Client: The target is a TIGR03667 family PPOX class F420-dependent oxidoreductase from Chloroflexota, possibly one domain of it: MIDFTSKFGRVVKGHLGNQYVIWLTTVDSNLTPQPRPVWFVWQDDTFLIFSKPKAHKVSHITKNPKVALHFNTDDTGDQHVIVFTGEAAIEPDSPPAHQVHAYFEKYKEGIADLGMTPEEFSRDFSTAIKIKPAEVRGWE

The starting design is a 92-residue minibinder: SRLRTYRLRADLEDADGATSTVVFEVETADPDLAGREAPVSPAPIPPPDGDILPERGTARFSDDGRRATITTPAHSFEVDDRNITAPGILID

Folding the sequences together gives this model.
């Protein structure tokens, strides 16, 4: 369980609310960790990510749900190190991305920068991934 | 002459069947890219799912300028004119 009331926990809550990307590490069929930067929102004590249905991370998660997530530090040596471990699942009944208020408000300009309408984006990035963190580690 | 920025949105399917959408930029002073080669770089748009990490490469435009092939060290992309955009209009 994440304790958002500690000093470190408040830093974690801040990053969950204001960071544009997170690195999602999945494990491939050769047991190789595969880190990738992804768009995300934090809601209902889970990460929500939308991906292409045939993305490698979708096949990885289907075979092995164990994942890690971490935020970048900045290039000035930011001390805020935040790493999550947990399990990912495909959510087949999620609303489309542009209808998830927190996700669309966060990424509507990014979707436009891809040259896509909201409906095109949701059609292409149609696989919802939910990740429940089991543990958060790091320092502030 | 002034620089123009073209954005090329490409869909890639790799050898394993995995798919990604990537955006590249071409900056050039040339108003006509038909039959030309130009260097491309990834657009500065953070990826939504990051599955294929785009790299710098070269775009080769068709003789009519309506298509492009983008070649990077790892991949080759095909782009048609519905996915070639010049964001913004520059005043000369």
């Amino acid at each position: 369980m994440i304790d958002f009331t500690s000093k470190f926990g408040r830093v974690v809550k801040g990053h969950l609310g204001n960071q544009y990307v997170i690195w999602l590490t999945t494990v491939d069929s050769n047991l190789t960790p595969q880190p990738r930067p992804v768009w995300f929102v934090w809601q209902d004590d889970t990460f929500l990510i939308f991906s292409k249905p045939k993305a490698h991370k979708v096949s990885h998660i289907t075979k092995n749900p164990k994942v890690a997530l971490h935020f970048n530090t900045d290039d000035t040596g930011d001390q805020h190190v935040i790493v999550f471990t947990g399990e990912a699942a495909i959510e087949p009944d999620s609303p489309p991305a542009h209808q998830v208020h927190a996700y669309f408000e966060k990424y509507k300009e990014g979707i436009a920068d891809l040259g896509m309408t909201p409906e095109e984006f949701s059609r292409d990035f149609s696989t919802a991934i939910k990740i429940k963190p089991a543990e958060v580690r790091g320092w502030e | 002459s002034r620089l123009r920025t073209y954005r090329l949105r490409a869909d890639l399917e790799d050898a394993d069947g995995a798919t990604s959408t990537v955006v590249f930029e071409v900056e050039t002073a040339d108003p006509d890219l038909a039959g030309r080669e130009a260097p491309v770089s990834p657009a500065p748009i953070p990826p939504p799912d990051g599955d294929i990490l785009p790299e710098r490469g070269t775009a080769r435009f068709s003789d009519d300028g309506r298509r492009a092939t983008i070649t990077t060290p790892a991949h080759s992309f095909e782009v048609d004119d519905r996915n070639i955009t010049a964001p913004g209009i520059l005043i000369d």

Where does it sit?

Consultant: A binder loop, Pro46 to Leu53, lies across the target's Val21, Arg36, Pro37 and Trp39, reaching Leu114, Phe121, Phe125 and the lysine-rich stretch from Ser51 to Lys57. The binder's first two strands add contacts around the target's Lys54, His56 and Leu114. None of these binders has been made or assayed; structures and outcomes alike are computed.

Client: In the binder's first strand, Asp11 lies near the target's like-charged Asp124; in the second, Ala18 rests on His56. Does Asp11Glu with Ala18Gly retain, exceed or fall short of the starting binding?

Consultant: It is predicted to retain it. Glu11 reaches a salt bridge with the target's Lys52 but stays near Asp124, while Gly18 only grazes His56. Gain and loss may cancel, and the starting design remains the incumbent.

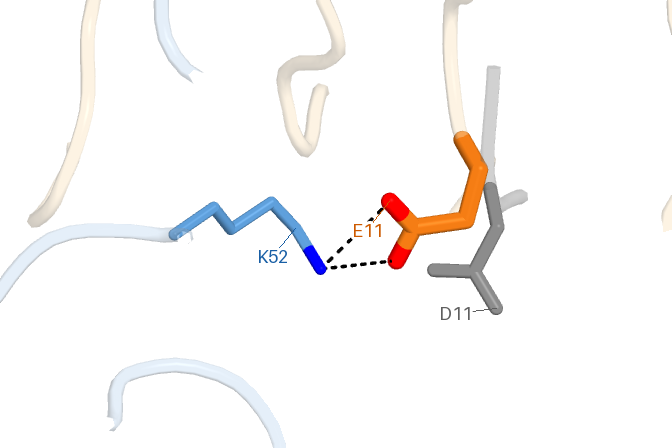
Asp11Glu beside the target's Lys52, with the old side chain gray, the new one orange and target residues blue. Throughout, dashed lines are the polar contacts of just the one model drawn; only those that persist from model to model count as bonds in the text.

Client: The binder's Thr19 leans on the target's Lys54, Pro48 nestles against Trp39, Leu114, Phe121 and Phe125, and Thr72 has no stable contact. Could Thr19Pro, Pro48Val and Thr72Val boost binding?

Consultant: No, predicted binding falls, and no reliable pose emerges. Proline removes a backbone NH from a strand, and valine may fit the hydrophobic pocket poorly, but their effects can't be separated.

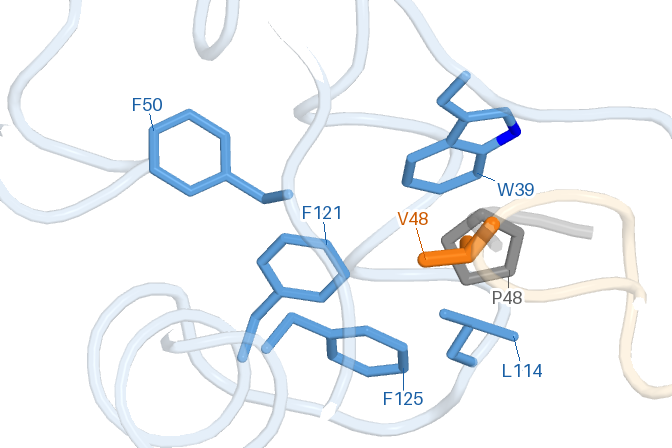
Pro48Val with the target's Trp39, Leu114, Phe121 and Phe125.

Client: The binder's Asp14 hydrogen-bonds to the target's His56, and Ser20 brushes Lys52. How does the Asp14Gln, Ser20Trp variant fare?

Consultant: Worse, by prediction, with its placement uncertain. A bulky tryptophan might crowd this polar edge, though that is conjecture.

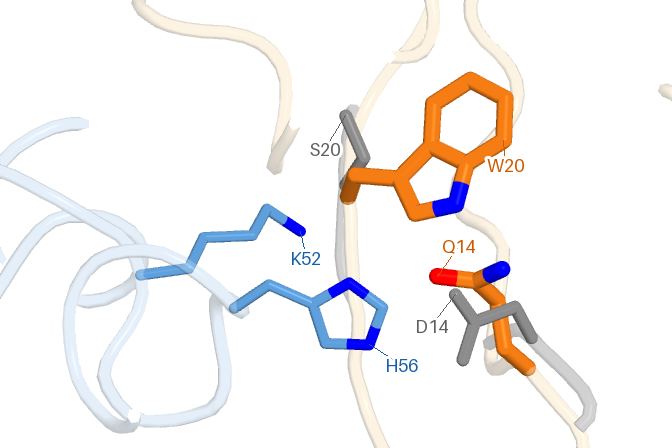
Asp14Gln and Ser20Trp near the target's Lys52 and His56.

Client: In the binder's loop, Pro47 touches the target's Pro37 and Trp39, Asp49 hydrogen-bonds to Ser51 and the Lys52 backbone, and Asp51 pairs with Lys57. What do Pro47Trp, Asp49Gln and Asp51Val do to the complex?

Consultant: They are expected to weaken it, and the model can't place the binder with confidence. Removing two carboxylates from a positively charged site is a plausible cause.

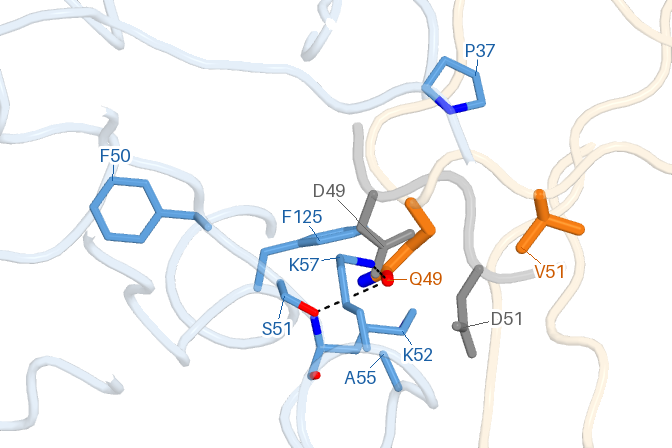
Asp49Gln and Asp51Val with the target's Ser51, Lys52, Lys57 and Phe125.

Client: The binder's Arg9 hydrogen-bonds to the target's Leu114 backbone and lies against Leu114 and Met116; Leu53 rests on Arg36. Does Arg9Lys with Leu53Phe match, beat or trail the incumbent?

Consultant: It roughly matches it in predicted binding. Lys9 keeps only the Leu114 packing, while Phe53 covers both Arg36 and Pro37, perhaps compensating. Neither is kept.

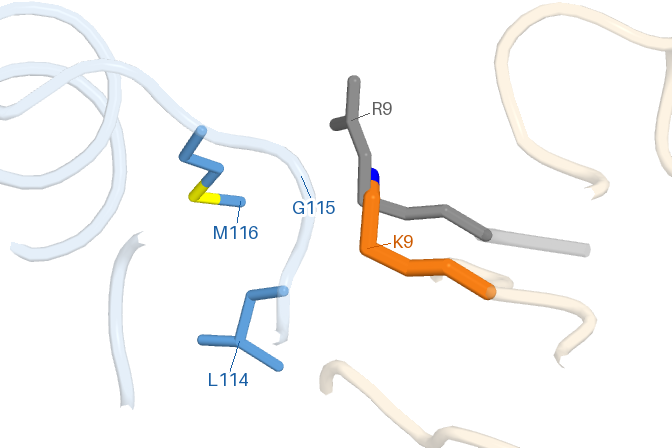
Arg9Lys beside the target's Leu114, Gly115 and Met116.

Client: The binder's Ile45 skims the target's Asp113, and Pro48 sits in the pocket by Trp39. Could Ile45Val with Pro48Leu tighten binding?

Consultant: No, predicted binding stays level, so the incumbent stands. Val45 has no lasting contact. Leu48 loses Leu114 but keeps the three aromatic rings and the backbone hydrogen bond with Trp39, suggesting the pocket can accept another compact hydrophobe.

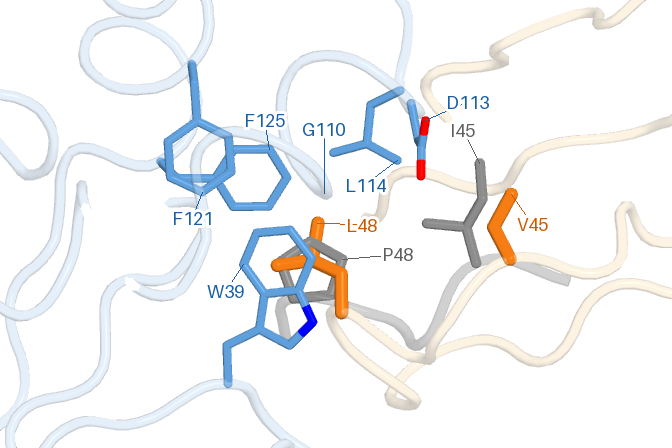
Pro48Leu and Ile45Val with the target's Trp39, Asp113, Leu114, Phe121 and Phe125.

Client: The binder's Thr19 touches the target's Lys54, Pro46 lies on Val21, and Gly50 shares a backbone hydrogen bond with Pro37. How do Thr19Ser, Pro46Tyr and Gly50Ala fare?

Consultant: Better, in the predictions, and this variant becomes the incumbent. Ser19 makes a backbone hydrogen bond with Lys54, Tyr46 spans Val21 and Pro37, and Ala50 trades its hydrogen bond for packing on Pro37. The binder's Glu13 also pairs with Lys54. Added nonpolar contact may help, though no substitution earns the credit alone.

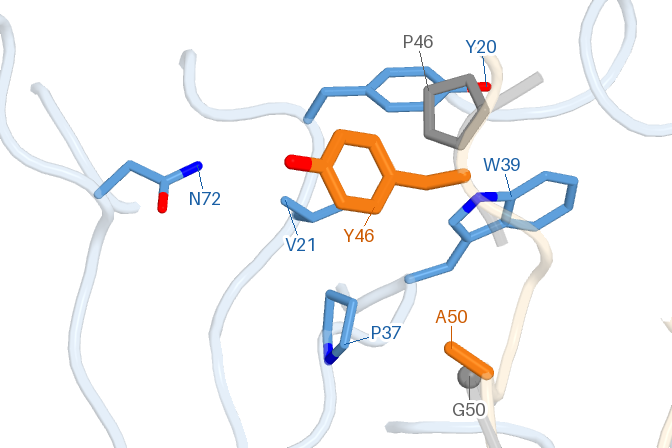
Pro46Tyr and Gly50Ala near the target's Tyr20, Val21, Pro37 and Trp39.

Client: Now the binder's Glu13 and Asp51 form salt bridges with the target's Lys54 and Lys57, respectively. What do Glu13Val and Asp51Asn do to the complex?

Consultant: They weaken it, as modelled. Both bridges vanish: Val13 loses touch, and Asn51 holds Ala55 and His56 but drops its bonds to Arg36 and Lys57. This basic patch probably prefers acidic partners.

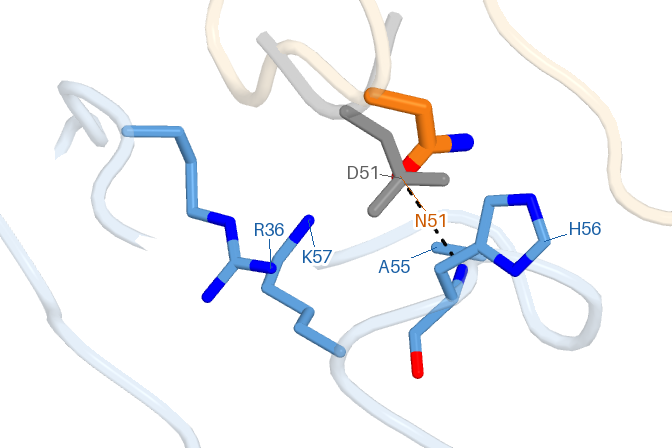
Asp51Asn among the target's Arg36, Ala55, His56 and Lys57.

Client: The binder's Thr21 hydrogen-bonds to the target's Lys52, while Pro44 and Ile89 make no consistent contact. With Thr21Val, Pro44Arg and Ile89Val, does binding hold, rise or fall?

Consultant: It is predicted to fall. Val21 touches Lys52 and Phe125 but lacks the hydroxyl for that bond, and the binder's Asp49 loses its backbone bond to Lys57. The other two stay off the target, though they could affect the binder's shape.

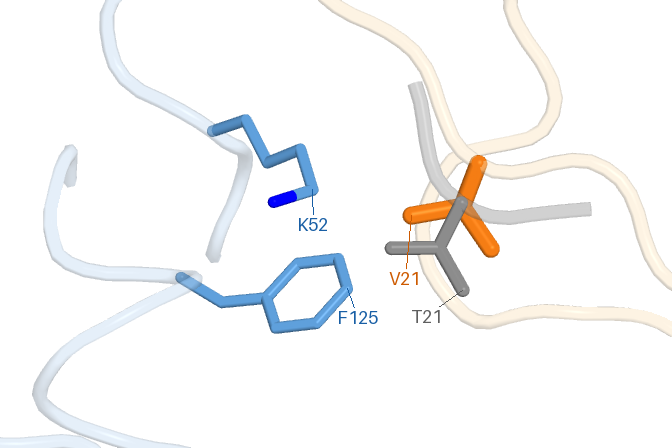
Thr21Val beside the target's Lys52 and Phe125.

Client: The binder's Arg7 grazes the target's Asp113, Asp16 rests on His56, and Asp49 bonds to Ser51, Lys52 and Lys57. Could Arg7Gly, Asp16Glu and Asp49Ser improve binding?

Consultant: No, they likely reduce it, going by the predictions. Gly7 loses contact and Glu16 hardly reaches His56. Ser49 still fits against Ser51 and Phe125 but gives up the hydrogen bonds to Ser51 and Lys52, plausibly because it is shorter and uncharged.

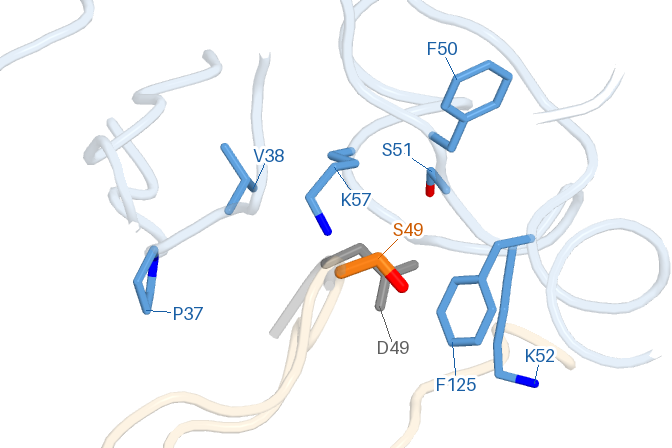
Asp49Ser with the target's Ser51, Lys52, Lys57 and Phe125.

Client: The binder's Pro47 now only skims the target's Pro37 and Trp39, and Ile84 has no regular contact. How does Pro47Val with Ile84Leu fare?

Consultant: Far better, by prediction, making it the incumbent. Neither new side chain gains contacts, so they don't directly explain it. Elsewhere, the binder's Ile45 settles on Val21 and hydrogen-bonds through its backbone to Trp39, and Arg7 pairs with Asp113, although the Glu13 bridge goes. Removing a rigid proline may let the loop reseat.

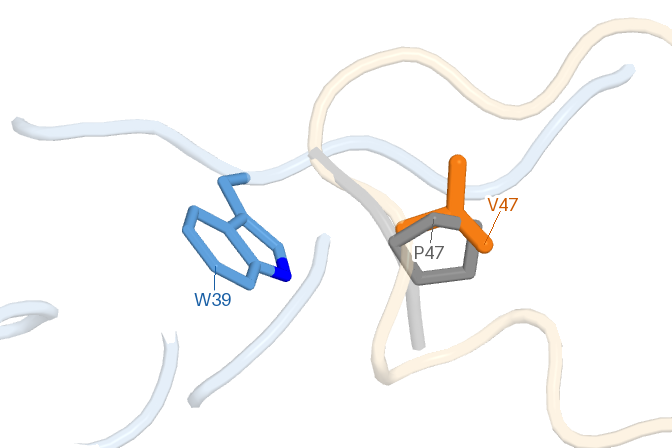
Pro47Val beside the target's Trp39.

Client: The binder's Asp14 bonds to the target's His56, and Asp49 to Ser51 and the Lys52 backbone. What do Asp14Glu and Asp49Gln do to the complex?

Consultant: They weaken it greatly in the model. Glu14 hardly touches His56, though the binder's Asp16 takes over that bond. Gln49 bonds to Ser51 and Lys57 but loses Lys52. A longer, neutral side chain probably suits this niche poorly.

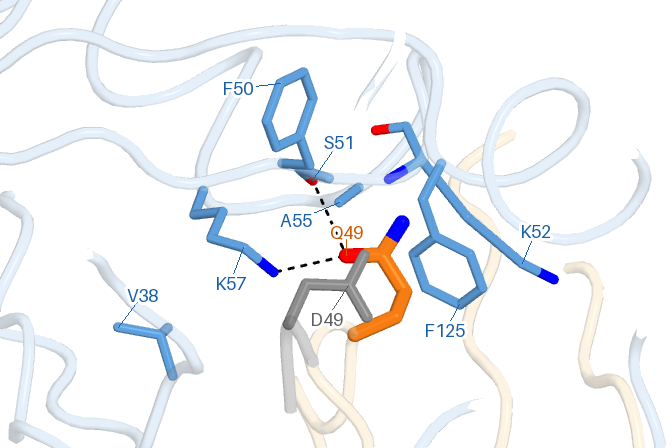
Asp49Gln with the target's Ser51, Lys52, Lys57 and Phe125.

Client: The binder's Arg7 pairs with the target's Asp113; Ala50 sits on Pro37, its backbone bonded to Lys57. Does Arg7Lys with Ala50Ser equal, exceed or trail the incumbent?

Consultant: It trails in predicted binding. Lys7 keeps the bridge and Ser50 adds hydrogen bonds to Pro37, but the binder's Asp11 loses its bridge to Lys52 and Asp51 a bond to His56. Those losses may outweigh the gains.

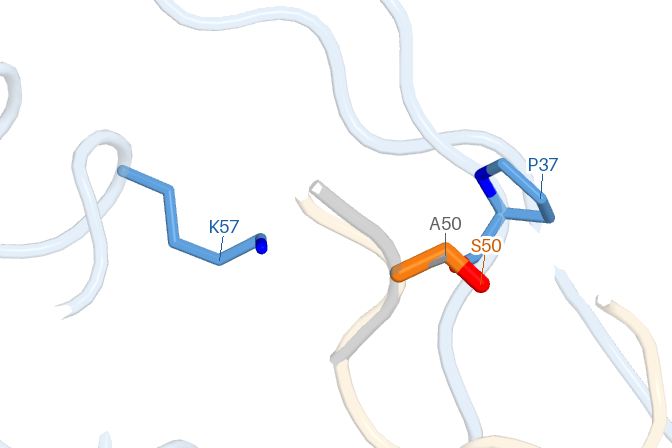
Ala50Ser between the target's Pro37 and Lys57.

Client: Could Asp14Ile with Ala50Glu boost binding, replacing one binder residue bonded to the target's His56 and another seated on Pro37?

Consultant: No, predicted binding drops sharply. Ile14 can't make that hydrogen bond, and Glu50 leaves Pro37 and Lys57, merely brushing Arg36. The binder's Ile45 also lets go of Val21 and Trp39. Glutamate may simply not fit, despite the positive charges nearby.

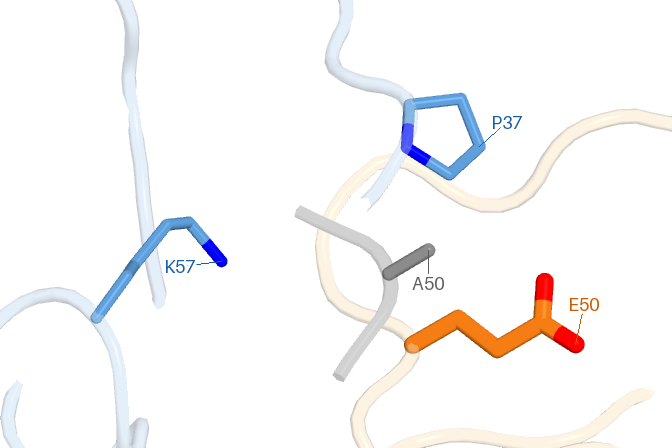
Ala50Glu with the target's Pro37 and Lys57.

Client: How does Arg7Lys with Ala50Tyr fare, changing the binder's partners for the target's Asp113 and Pro37?

Consultant: Far worse, as computed. Lys7 makes no bridge this time. Tyr50 touches Pro37 but loses the Lys57 bond, and the binder's Ile45 again comes away. The ring probably displaces the loop.

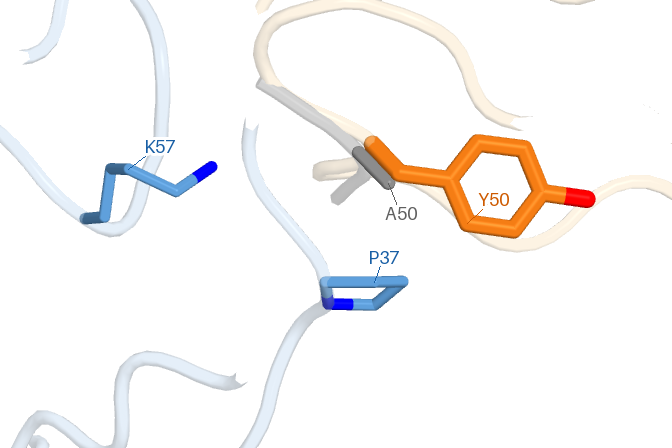
Ala50Tyr with the target's Pro37 and Lys57.

Client: The binder's Ser20 lightly touches the target's Lys52, and Ala50 contacts Pro37 and Lys57. What do Ser20Tyr and Ala50Asp do to the complex?

Consultant: They are predicted to weaken it substantially. Tyr20 gains packing and a hydrogen bond at His56, but Asp50 comes off Pro37, and the binder's Asp51 loses hydrogen bonds to Arg36 and His56. Even a short carboxylate seems ill suited to position 50.

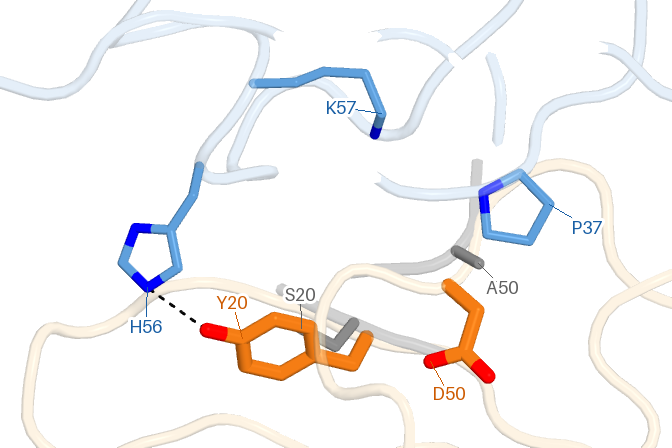
Ala50Asp and Ser20Tyr with the target's Pro37, His56 and Lys57.

Client: The binder's Asp14 bonds to the target's His56; Ser19 lies against Lys52 and Lys54, sharing a backbone bond with the latter. Does Asp14Glu with Ser19Ala retain, exceed or fall short of the incumbent's binding?

Consultant: It is predicted to exceed it, and both are carried forward. Ala19 keeps serine's contacts, so the hydroxyl looks dispensable. Glu14 withdraws from His56, while the binder's Asp16 bonds and packs there. This also points to Asp49Gln as the likelier liability when it accompanied Asp14Glu.

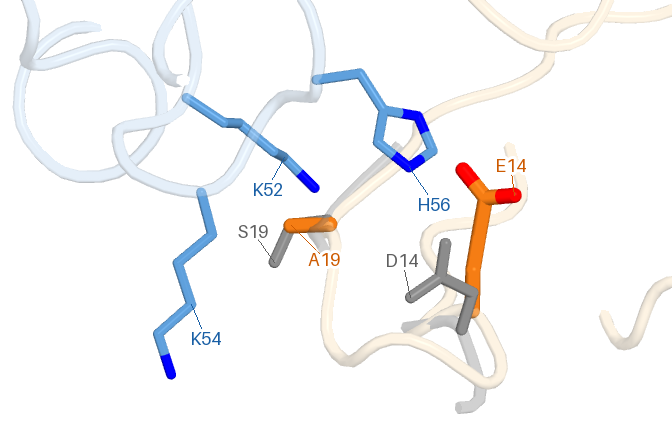
Ser19Ala and Asp14Glu with the target's Lys52, Lys54 and His56.

Client: The binder's Ala18 rests on the target's His56, Pro48 fills the pocket by Trp39, and Asp49 bonds to Ser51, Lys52 and Lys57. Could Ala18Gln, Pro48Met and Asp49Asn strengthen binding?

Consultant: No, a large loss is predicted. Gln18 adds a bond to the His56 backbone, but Met48 slips from the pocket and Asn49 keeps only its Phe125 contact. Two neighboring anchors apparently give way together.

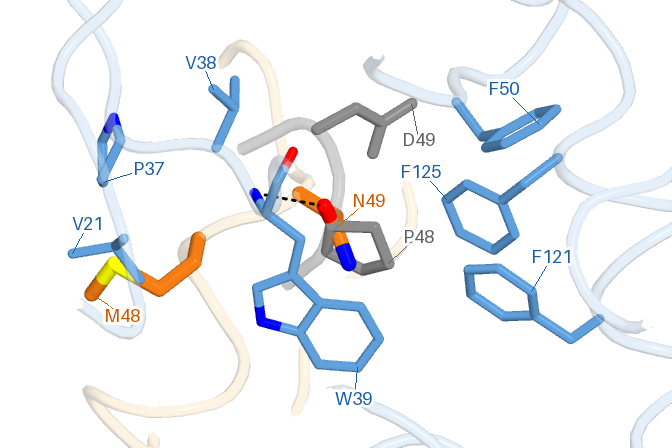
Asp49Asn and Pro48Met with the target's Pro37, Trp39, Phe121 and Phe125.

Client: With the binder's Pro48 among the target's aromatic rings and Ala50 on Pro37, how does the Pro48Arg, Ala50Glu variant fare?

Consultant: Far worse in the predictions, and the pose shifts. Arg48 moves onto Pro37, Glu50 scarcely reaches Arg36 and Lys57, and the binder's Val47 takes up Trp39 and Leu114. Charged side chains probably suit neither nonpolar seat.

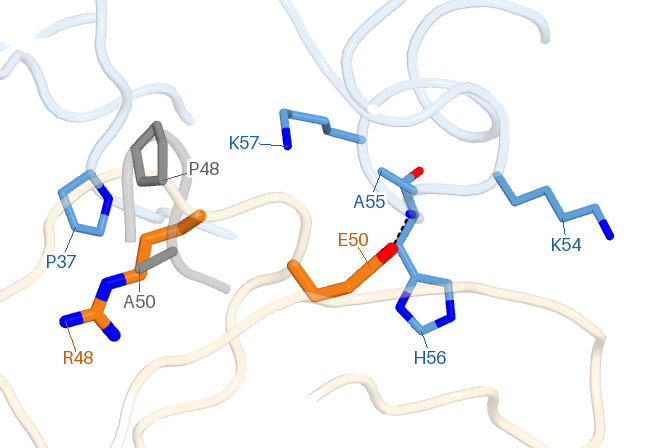
Pro48Arg and Ala50Glu near the target's Pro37, His56 and Lys57, with the old binder laid onto the new pose.

Client: Which design is best overall?

Consultant: The one carrying Asp14Glu, Thr19Ala, Pro46Tyr, Pro47Val, Gly50Ala and Ile84Leu. It is predicted to bind far better than the start, with a confidently modelled interface: SRLRTYRLRADLEEADGAASTVVFEVETADPDLAGREAPVSPAPIYVPDADILPERGTARFSDDGRRATITTPAHSFEVDDRNLTAPGILID

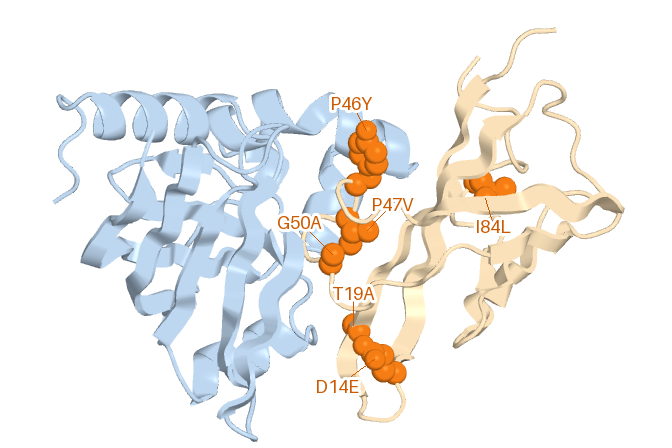
The final complex, target pale blue and binder pale orange, with side chains that differ from the start as orange spheres.

Client: So what does this target want from a binder?

Consultant: The predictions favor a loop anchored at binder positions 48 to 51. Position 48 needs a compact hydrophobe, proline or possibly leucine, against the target's Trp39, Phe121 and Phe125. Position 49 favors aspartate for Ser51 and Lys52, position 50 a small alanine on Pro37, and position 51 aspartate by Arg36 and His56. Just before them, the binder's Ile45, Tyr46 and Val47 form the favored approach, with the first two on the target's Val21 and Tyr20.

Around that core, the predictions support the binder's Arg7 against Asp113, Asp16 against His56, a small residue at 19 beside Lys54, and Thr21 bonded to Lys52. They argue against replacing the aspartates at 49 and 51 with neutral residues, putting charge at 48, or putting charge or bulk at 50. Since the substitutions came in groups, these preferences remain inferences.